User: The target is a DUF4286 family protein from Mesonia, possibly just one domain, and the binder is a nanobody.

Target: MFIFNITVNIQEDIQEAWVDWVKHTYMPRMLSLDTFSKAVMTRVLVEEEMGGYTYSIQYTVPNKTKLESFRAKNKNPLGETPMLFKDKFVYFTTELHIIDEQ

Starting nanobody: EVQLLESGGGLVQPGGSLRLSCAASGRPISDFFMAWFRQAPGKERELVSEITTLGKTAYADSVKGRFTISRDNSKNTLYLQMNSLKPEDTAVYYCNAERGSKSGYSEYWGQGTLVTVSS

Here is the predicted structure of the unmutated complex.
Amino acid sequence: MFIFNITVNIQEDIQEAWVDWVKHTYMPRMLSLDTFSKAVMTRVLVEEEMGGYTYSIQYTVPNKTKLESFRAKNKNPLGETPMLFKDKFVYFTTELHIIDEQ
Amino acid sequence: EVQLLESGGGLVQPGGSLRLSCAASGRPISDFFMAWFRQAPGKERELVSEITTLGKTAYADSVKGRFTISRDNSKNTLYLQMNSLKPEDTAVYYCNAERGSKSGYSEYWGQGTLVTVSS
């Protein structure tokens, strides 16, 4: 089991619309692909804000082959983001291997 | 099931105006992230304007200041007001709606309406 993680920092003035879009469009659309079995969005908690808000969007992938197939087809997973968010966020991706889950 | 039906296209002179309508059935349009796309002959379909479920709007640079997206929830209809039309606005215009939840994702397209801007 693997996780495809996207860490996103979104500007404050568009944060509410971003969260709404991720919940009601982006995550459901990503789950409609054959790649992912689960999606979890979390906000990174910090004691001091350094600009914007940071979210993690984690997609569960059953095997490495599906993860590699997804990456080959989707080199920019947030590339088709609504125009409303243009130049309002930065992101990076990480890939995780699930070692244990209880 | 959701169905989208565009109307309001036609032939117009440069500098003219048209209002496109997209009548929806099956669900309230306020549930959807909605957009207008257009496709000129031999070109890729491009995003023109969008409206979020929260009512925030955005526009492609090529139409900003000339086009206005809006919706009327009581008529379940999305609109695109197109002013100061240019020949480069000639295209088939499509209405698009997306809705997702924990139980699934749906995307709907209309059949399109032709806008021709020509002398």
């Amino acid at each position: 089991m693997f996780i495809f993680n996207i860490t996103v920092n979104i500007q404050e003035d568009i944060q509410e619309a971003w969260v709404d879009w991720v919940k009601h469009t982006y995550m459901p659309r990503m789950l409609s692909l054959d790649t992912f079995s689960k999606a979890v969005m979390t906000r990174v908690l910090v004691e001091e804000e350094m600009g914007g808000y940071t979210y993690s969007i984690q997609y569960t992938v059953p095997n490495k082959t599906k993860l590699e197939s997804f990456r080959a087809k989707n080199k920019n997973p947030l590339g088709e983001t609504p125009m409303l968010f243009k130049d309002k966020f930065v992101y990076f991706t990480t890939e995780l291997h699930i070692i244990d889950e209880q | 099931e959701v169905q989208l039906l565009e109307s309001g296209g036609g032939l117009v002179q440069p500098g003219g105006s048209l209002r496109l309508s997209c009548a929806a059935s099956g669900r309230p349009i306020s549930d959807f992230f909605m957009a207008w796309f257009r496709q000129a002959p031999g070109k890729e379909r491009e995003l023109v304007s969008e409206i979020t479920t929260l009512g925030k709007t955005a526009y492609a640079d090529s139409v900003k200041g000339r086009f206005t997206i809006s919706r009327d929830n009581s008529k379940n209809t999305l609109y695109l007001q197109m002013n100061s039309l240019k020949p480069e606005d000639t295209a088939v215009y499509y209405c698009n709606a997306e809705r997702g939840s924990k139980s699934g994702y749906s995307e709907y397209w209309g059949q399109g309406t032709l806008v021709t801007v020509s002398s």

Where is the site?

Expert: It spans a mostly helical stretch of the target from Asp13 to Ser32 and a second patch from Glu80 to Lys86. Numbering is sequential along each chain, not by an antibody scheme. All structures and outcomes here are computed; none is measured.

User: The first step makes the nanobody swaps T53P, L54F and G100H. What happens?

Expert: It scores far below the start, which remains the current lead. No reliable pose emerges. Proline cannot keep Thr53's hydrogen bond to target Asp20, and histidine may disturb Gly100's backbone bond to target His24.

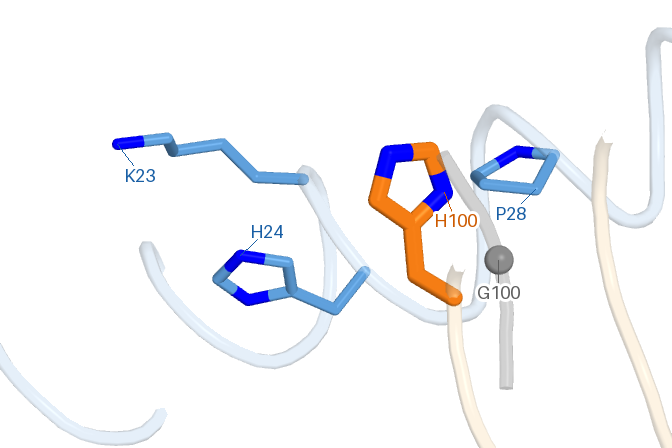
G100H near target Lys23, His24 and Pro28, with the old side chain gray, the new orange and target residues blue. The close-ups each come from a single predicted structure, whose polar contacts are dashed; the description keeps to bonds found in a majority of the models.

User: What about K56F, T57S and Y59N in CDR2?

Expert: This is a better predicted binder and becomes the current lead. Lys56 rested against target Leu84, whereas Phe56 also reaches Ile14 and Ala17, a nonpolar surface suited to a ring. Positions 57 and 59 still only graze the target, so Phe56 is the likeliest contributor, though it is not isolated.

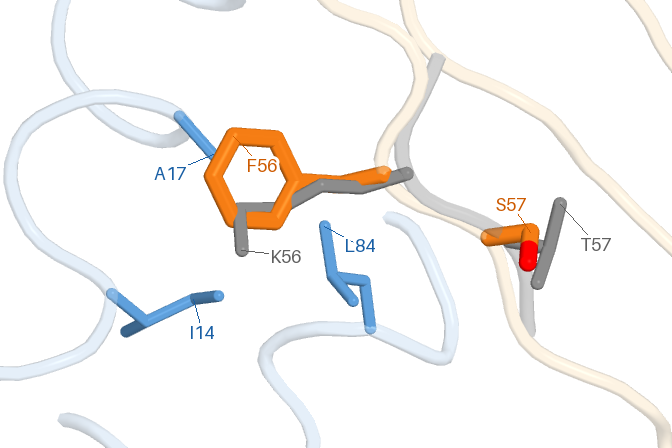
K56F and T57S beside target Ile14, Ala17 and Leu84.

User: And F33L, T52I and A58I?

Expert: The modelled interface deteriorates sharply. In CDR1, Phe33 lay against target Trp21 and Pro82, which the smaller leucine hardly reaches. Ile52 picks up target Ala17 and Ile58 keeps Met83 and Leu84, but contacts elsewhere shift, with target Ile14, Thr25 and Pro28 losing packing.

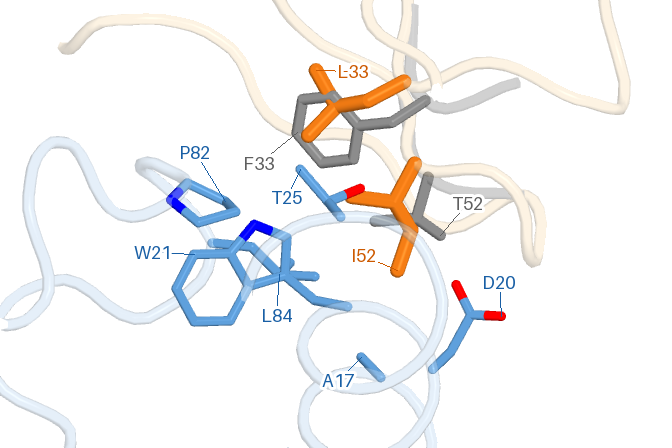
F33L and T52I near target Ala17, Trp21, Pro82 and Leu84.

User: How do L54R, F56L and S101M fare?

Expert: They score below the current lead. Arg54 forms a salt bridge with target Glu16, but Leu56 gives up Ile14 and Ala17, keeping only Leu84. Met101 stays peripheral. The lost ring packing probably outweighs the new charge pair.

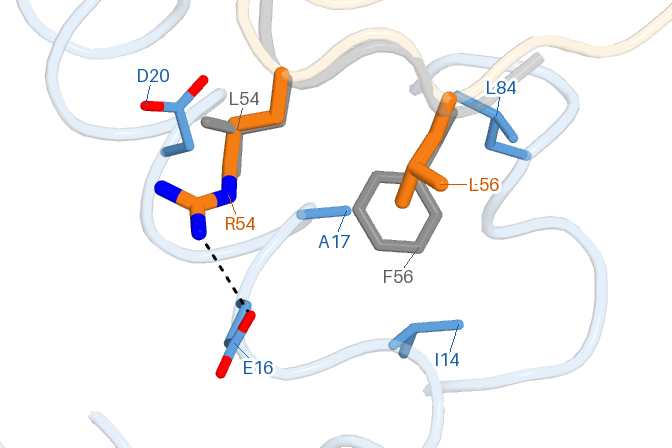
L54R and F56L near target Ile14, Glu16, Ala17 and Leu84.

User: Next come F33Y, S57Y and G100T.

Expert: They bring a large predicted loss, with no dependable pose. Tyrosine may force a hydroxyl into Phe33's nonpolar contact, and branched threonine may strain CDR3 where Gly100 meets target His24.

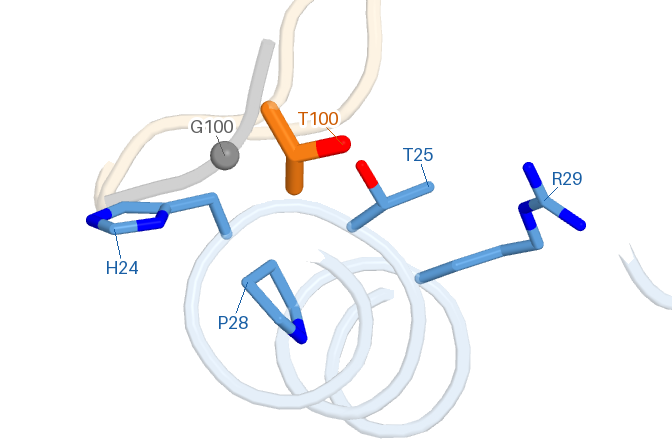
G100T near target His24, Thr25, Pro28 and Arg29.

User: What of E50M, N59Y and G100R?

Expert: The variant is predicted to bind far more weakly, and its placement is uncertain. Methionine cannot make Glu50's hydrogen bonds to the backbone of target Met83 and Leu84. Gly100 is also replaced, so the cause is unresolved.

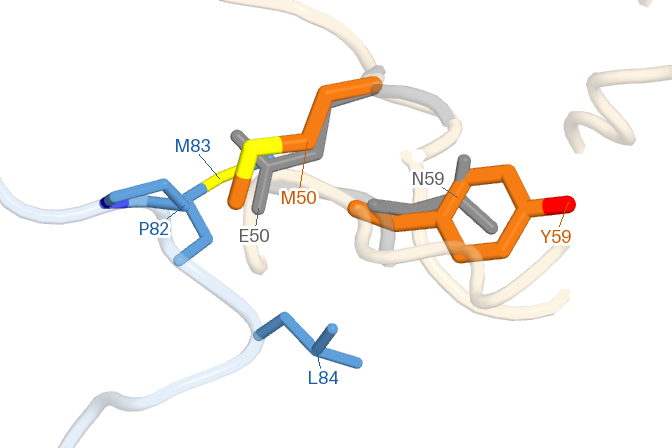
E50M and N59Y, laid onto the earlier pose, beside target Pro82, Met83 and Leu84.

User: Suppose CDR3 takes E98R and Y105N.

Expert: That scores far below the current lead, without a trustworthy pose. Glu98 paired with target Arg29, which arginine would likely repel. Asparagine also lacks the broad ring that Tyr105 laid on target Pro28, Arg29 and Ser32.

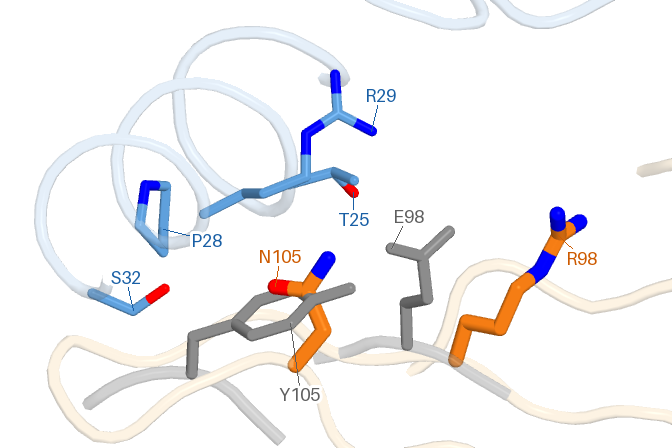
Y105N and E98R near target Thr25, Pro28, Arg29 and Ser32.

User: And E50G, F56S and N59P?

Expert: This is a much poorer predicted binder, with no settled pose. It removes both Glu50's hydrogen bonds and Phe56's nonpolar packing, while proline could distort the nanobody's strand.

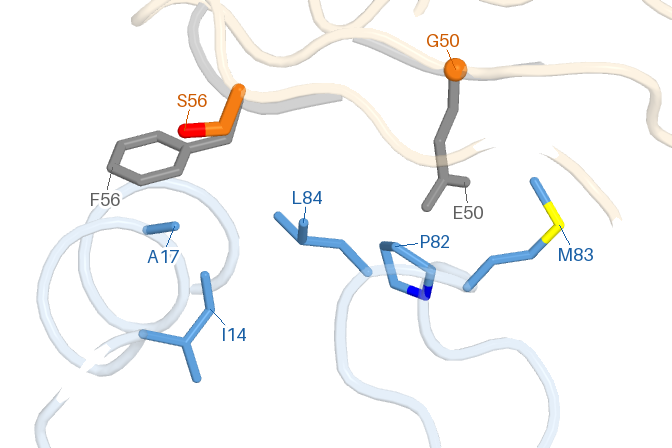
F56S and E50G, laid onto the earlier pose, near target Ile14, Ala17, Met83 and Leu84.

User: What do E50D, S57R and G100T do?

Expert: They give a steep predicted loss and no credible pose. Aspartate keeps Glu50's charge but may fall short of the target backbone. Thr100 appeared in an earlier losing step and could be responsible instead.

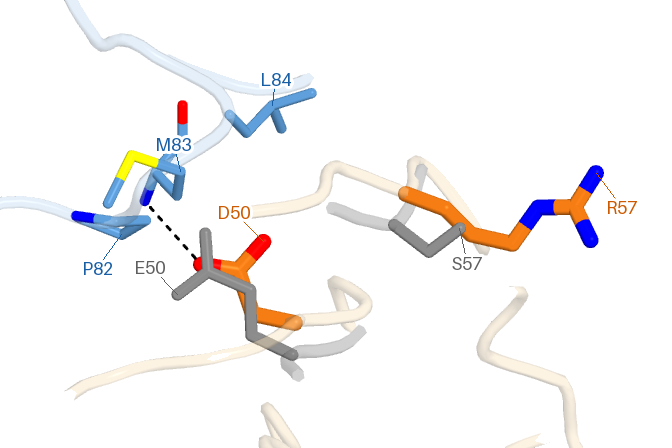
E50D and S57R beside target Pro82, Met83 and Leu84.

User: How about E50N with S57V?

Expert: The pair scores far below the current lead. Asn50 only brushes target Pro82, Met83 and Leu84, losing glutamate's packing and hydrogen bonds. Val57 stays marginal, and nanobody Phe56 slips off target Ile14. Nothing appears to compensate.

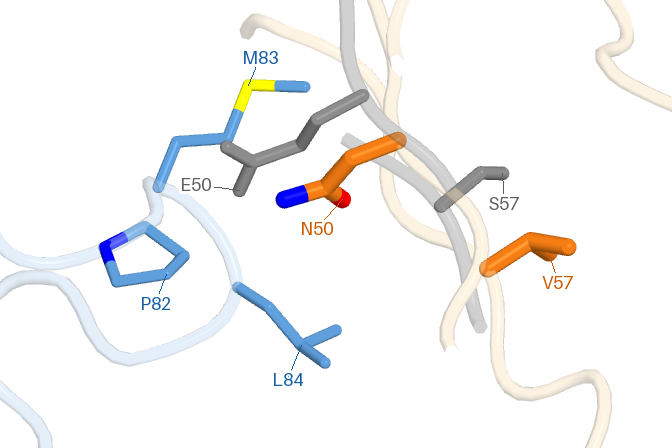
E50N and S57V beside target Pro82, Met83 and Leu84.

User: Then S57D, E98D and G100R?

Expert: The modelled interface deteriorates badly, leaving no reliable pose. The shorter Asp98 may reach target Arg29 poorly, and Arg100 puts bulk and positive charge near that same arginine.

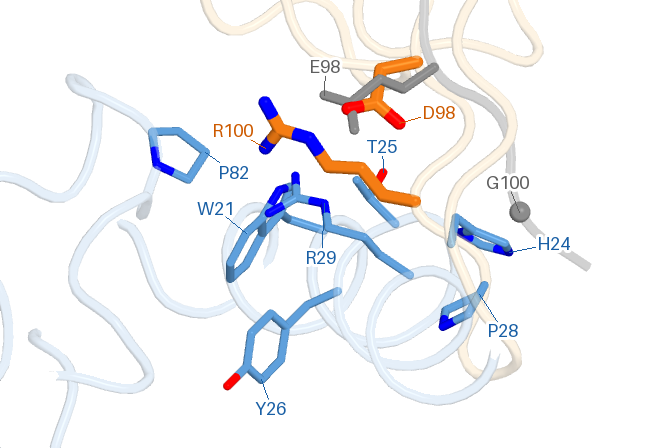
G100R and E98D, laid onto the earlier pose, near target His24, Thr25, Pro28 and Arg29.

User: What follows from E50A, A58G and E98Q?

Expert: A predicted gain, making this the current lead. Ala50 and Gly58 only skim target Met83 and Leu84, and Gln98 trades the salt bridge for a hydrogen bond to target Arg29. Nanobody Phe33 leaves target Pro82 and gains Thr25, Glu80 and Leu84, while Phe56 lets go of Leu84. The smaller side chains may let the surfaces reseat together, so Glu50's bonds are dispensable in this combination.

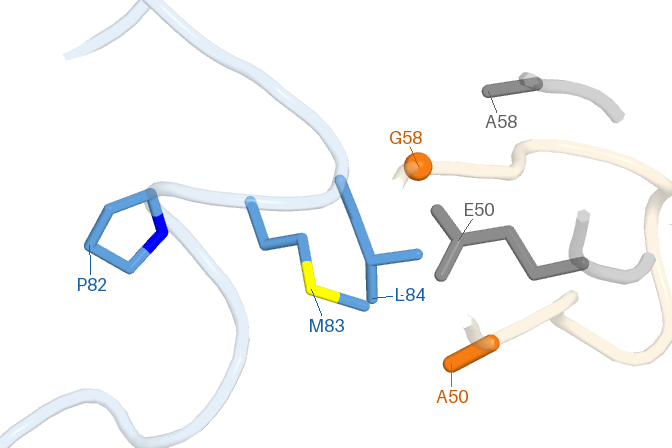
E50A and A58G beside target Pro82, Met83 and Leu84.

User: And G58L with Q98Y?

Expert: This variant is predicted to bind much more weakly and has no firm pose. Leucine may crowd target Met83 and Leu84, and tyrosine may be too large to preserve Gln98's bond to target Arg29.

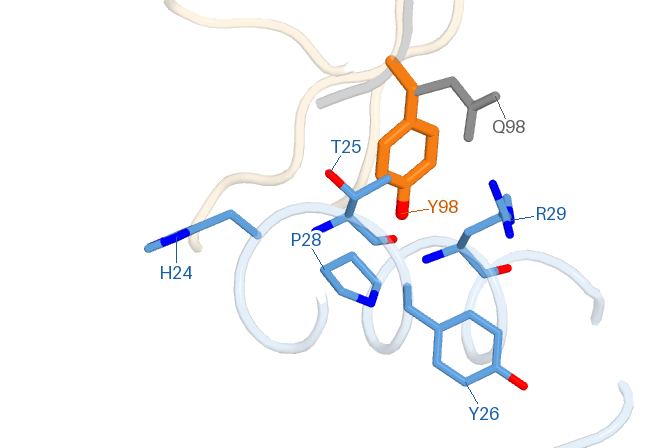
Q98Y, laid onto the earlier pose, near target His24, Thr25 and Arg29.

User: What about F33Y, T52V and S57P?

Expert: They score far below the current lead, with the pose in doubt. Phe33 and Thr52 both now rest on target Trp21 and Leu84. Adding a hydroxyl to one and removing it from the other could upset that fit, or proline could bend CDR2.

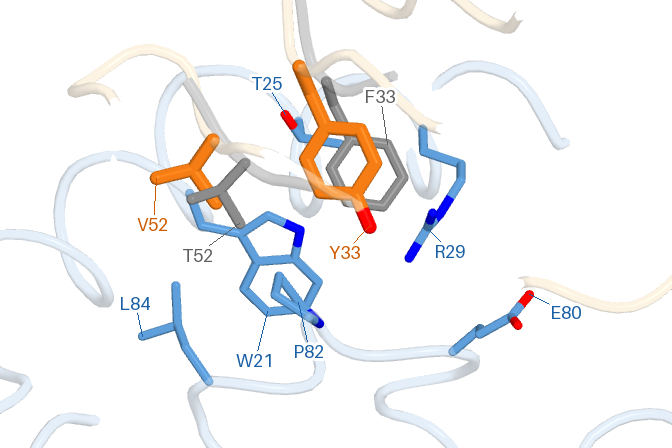
F33Y and T52V near target Trp21, Thr25, Glu80 and Leu84.

User: How do S57W and R99I turn out?

Expert: The modelled interface improves, and this becomes the current lead. Trp57 only grazes target Met83 and Leu84, and Ile99 only grazes His24, like their predecessors. Nanobody Gln98 gains packing on target Thr25, but the contacts do not clearly explain the result.

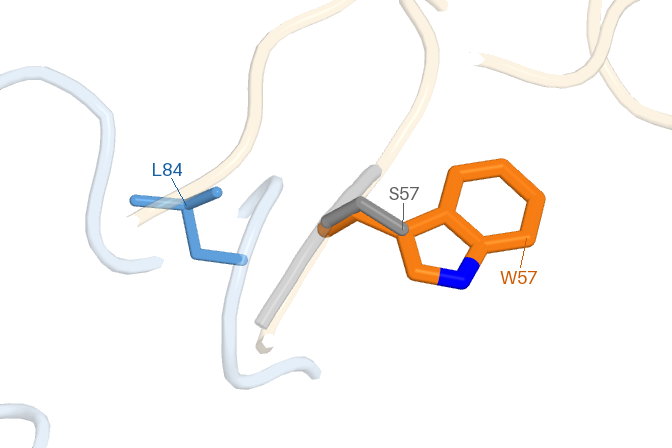
S57W beside target Leu84.

User: Next are F33I, T52Y and Q98E.

Expert: They make a far poorer predicted binder, lacking a dependable pose. Isoleucine removes Phe33's flat ring, and Tyr52 may crowd target Trp21 and Leu84. Glu98 worked in earlier leads, so it is a weaker suspect.

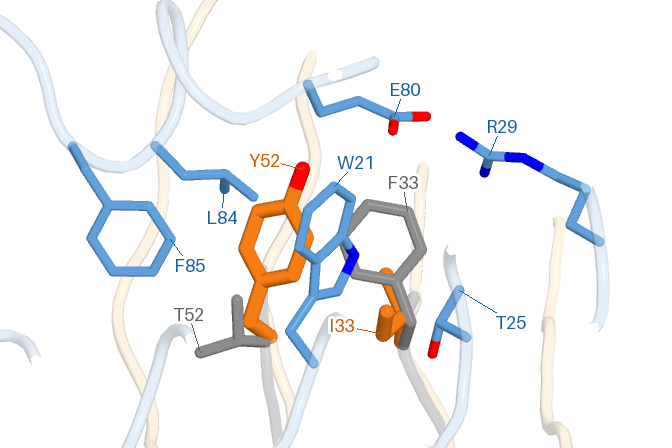
T52Y and F33I, laid onto the earlier pose, near target Trp21, Thr25 and Leu84.

User: And L54G, F56K and W57T?

Expert: The predicted loss is large, and no convincing pose forms. Leu54 covered target Glu16, Ala17 and Asp20, while Phe56 covered Ile14, Ala17 and Phe85. Glycine and lysine probably strip away much of that packing.

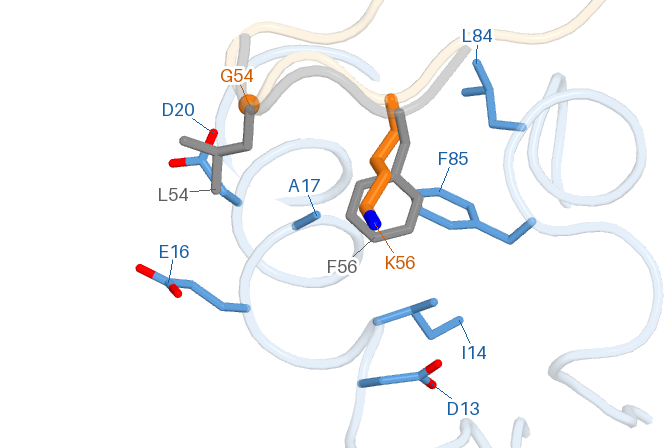
F56K and L54G, laid onto the earlier pose, near target Ile14, Ala17, Asp20 and Phe85.

User: What happens with F33Y, A50M and T52D?

Expert: The design scores far below the current lead, again without a secure pose. Asp52 would put a charge against nonpolar target Trp21 and Leu84, and Met50 refills the space alanine opened. Tyr33 recurs, still never isolated.

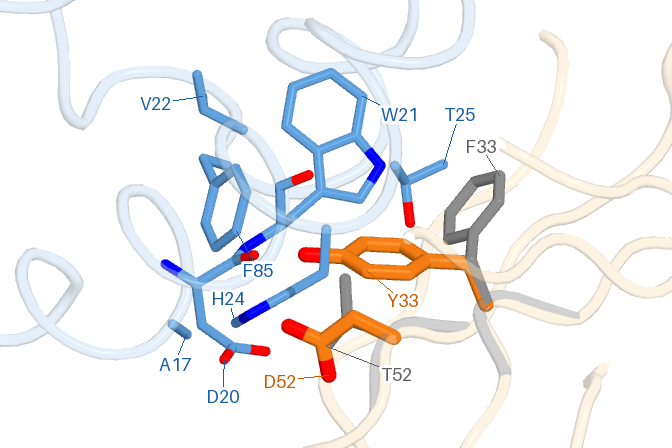
F33Y and T52D, laid onto the earlier pose, near target Asp20, Trp21 and Thr25.

User: And F33W, F56K and W57I?

Expert: The modelled interface deteriorates severely, with no reliable placement. Tryptophan may be too large for Phe33's place against target Trp21, and Lys56 again removes the ring from target Ile14, Ala17 and Phe85.

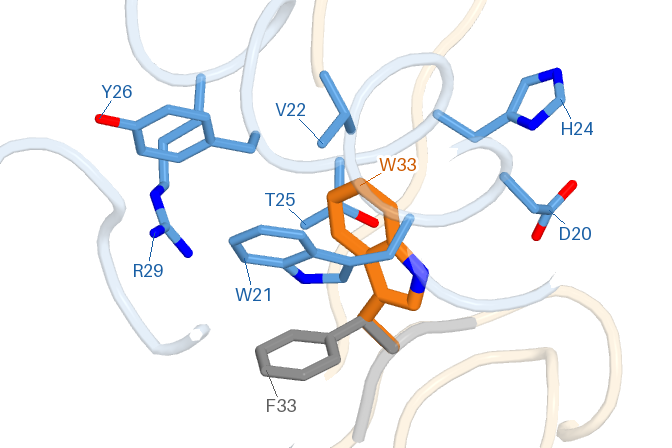
F33W, laid onto the earlier pose, near target Trp21, His24, Thr25 and Arg29.

User: Which design is best overall?

Expert: The lead formed by S57W and R99I. Relative to the start it carries E50A, K56F, T57W, A58G, Y59N, E98Q and R99I. It is predicted to bind far more tightly, with a confidently modelled interface.

Final nanobody: EVQLLESGGGLVQPGGSLRLSCAASGRPISDFFMAWFRQAPGKERELVSAITTLGFWGNADSVKGRFTISRDNSKNTLYLQMNSLKPEDTAVYYCNAQIGSKSGYSEYWGQGTLVTVSS

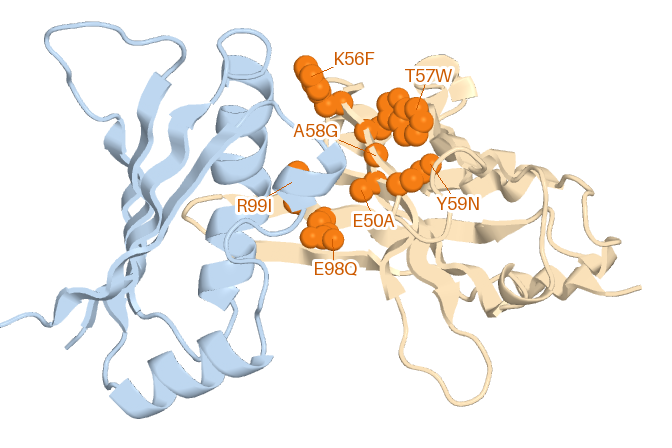
The final complex, with the target pale blue, the binder pale orange and changed side chains as orange spheres.

User: So what does this target want from a binder?

Expert: The predictions favor a nonpolar center, with nanobody Phe33 and Thr52 against target Trp21 and Leu84. Beside it, they favor Phe56 over target Ile14, Ala17 and Phe85, and Leu54 along the helix. Near target Met83, where framework Leu47 packs, they favor Ala50 and Gly58 as introduced together with Gln98; Gly50 lost in another combination.

Polar anchors complete the modelled fit: nanobody Thr53 to target Asp20, Gln98 to Arg29, and Gly100's backbone to His24. Tyr105 lays its ring across target Pro28, Arg29 and Ser32. One possible weakness remains, since nanobody Lys64 sits near the like charge of target Lys86.

The predictions disfavor replacing Phe33 or Gly100, dropping the ring at 56, adding bulk at 50, 52 or 58, and facing target Arg29 with positive charge. Because swaps always came in groups, these preferences are inferences rather than isolated effects.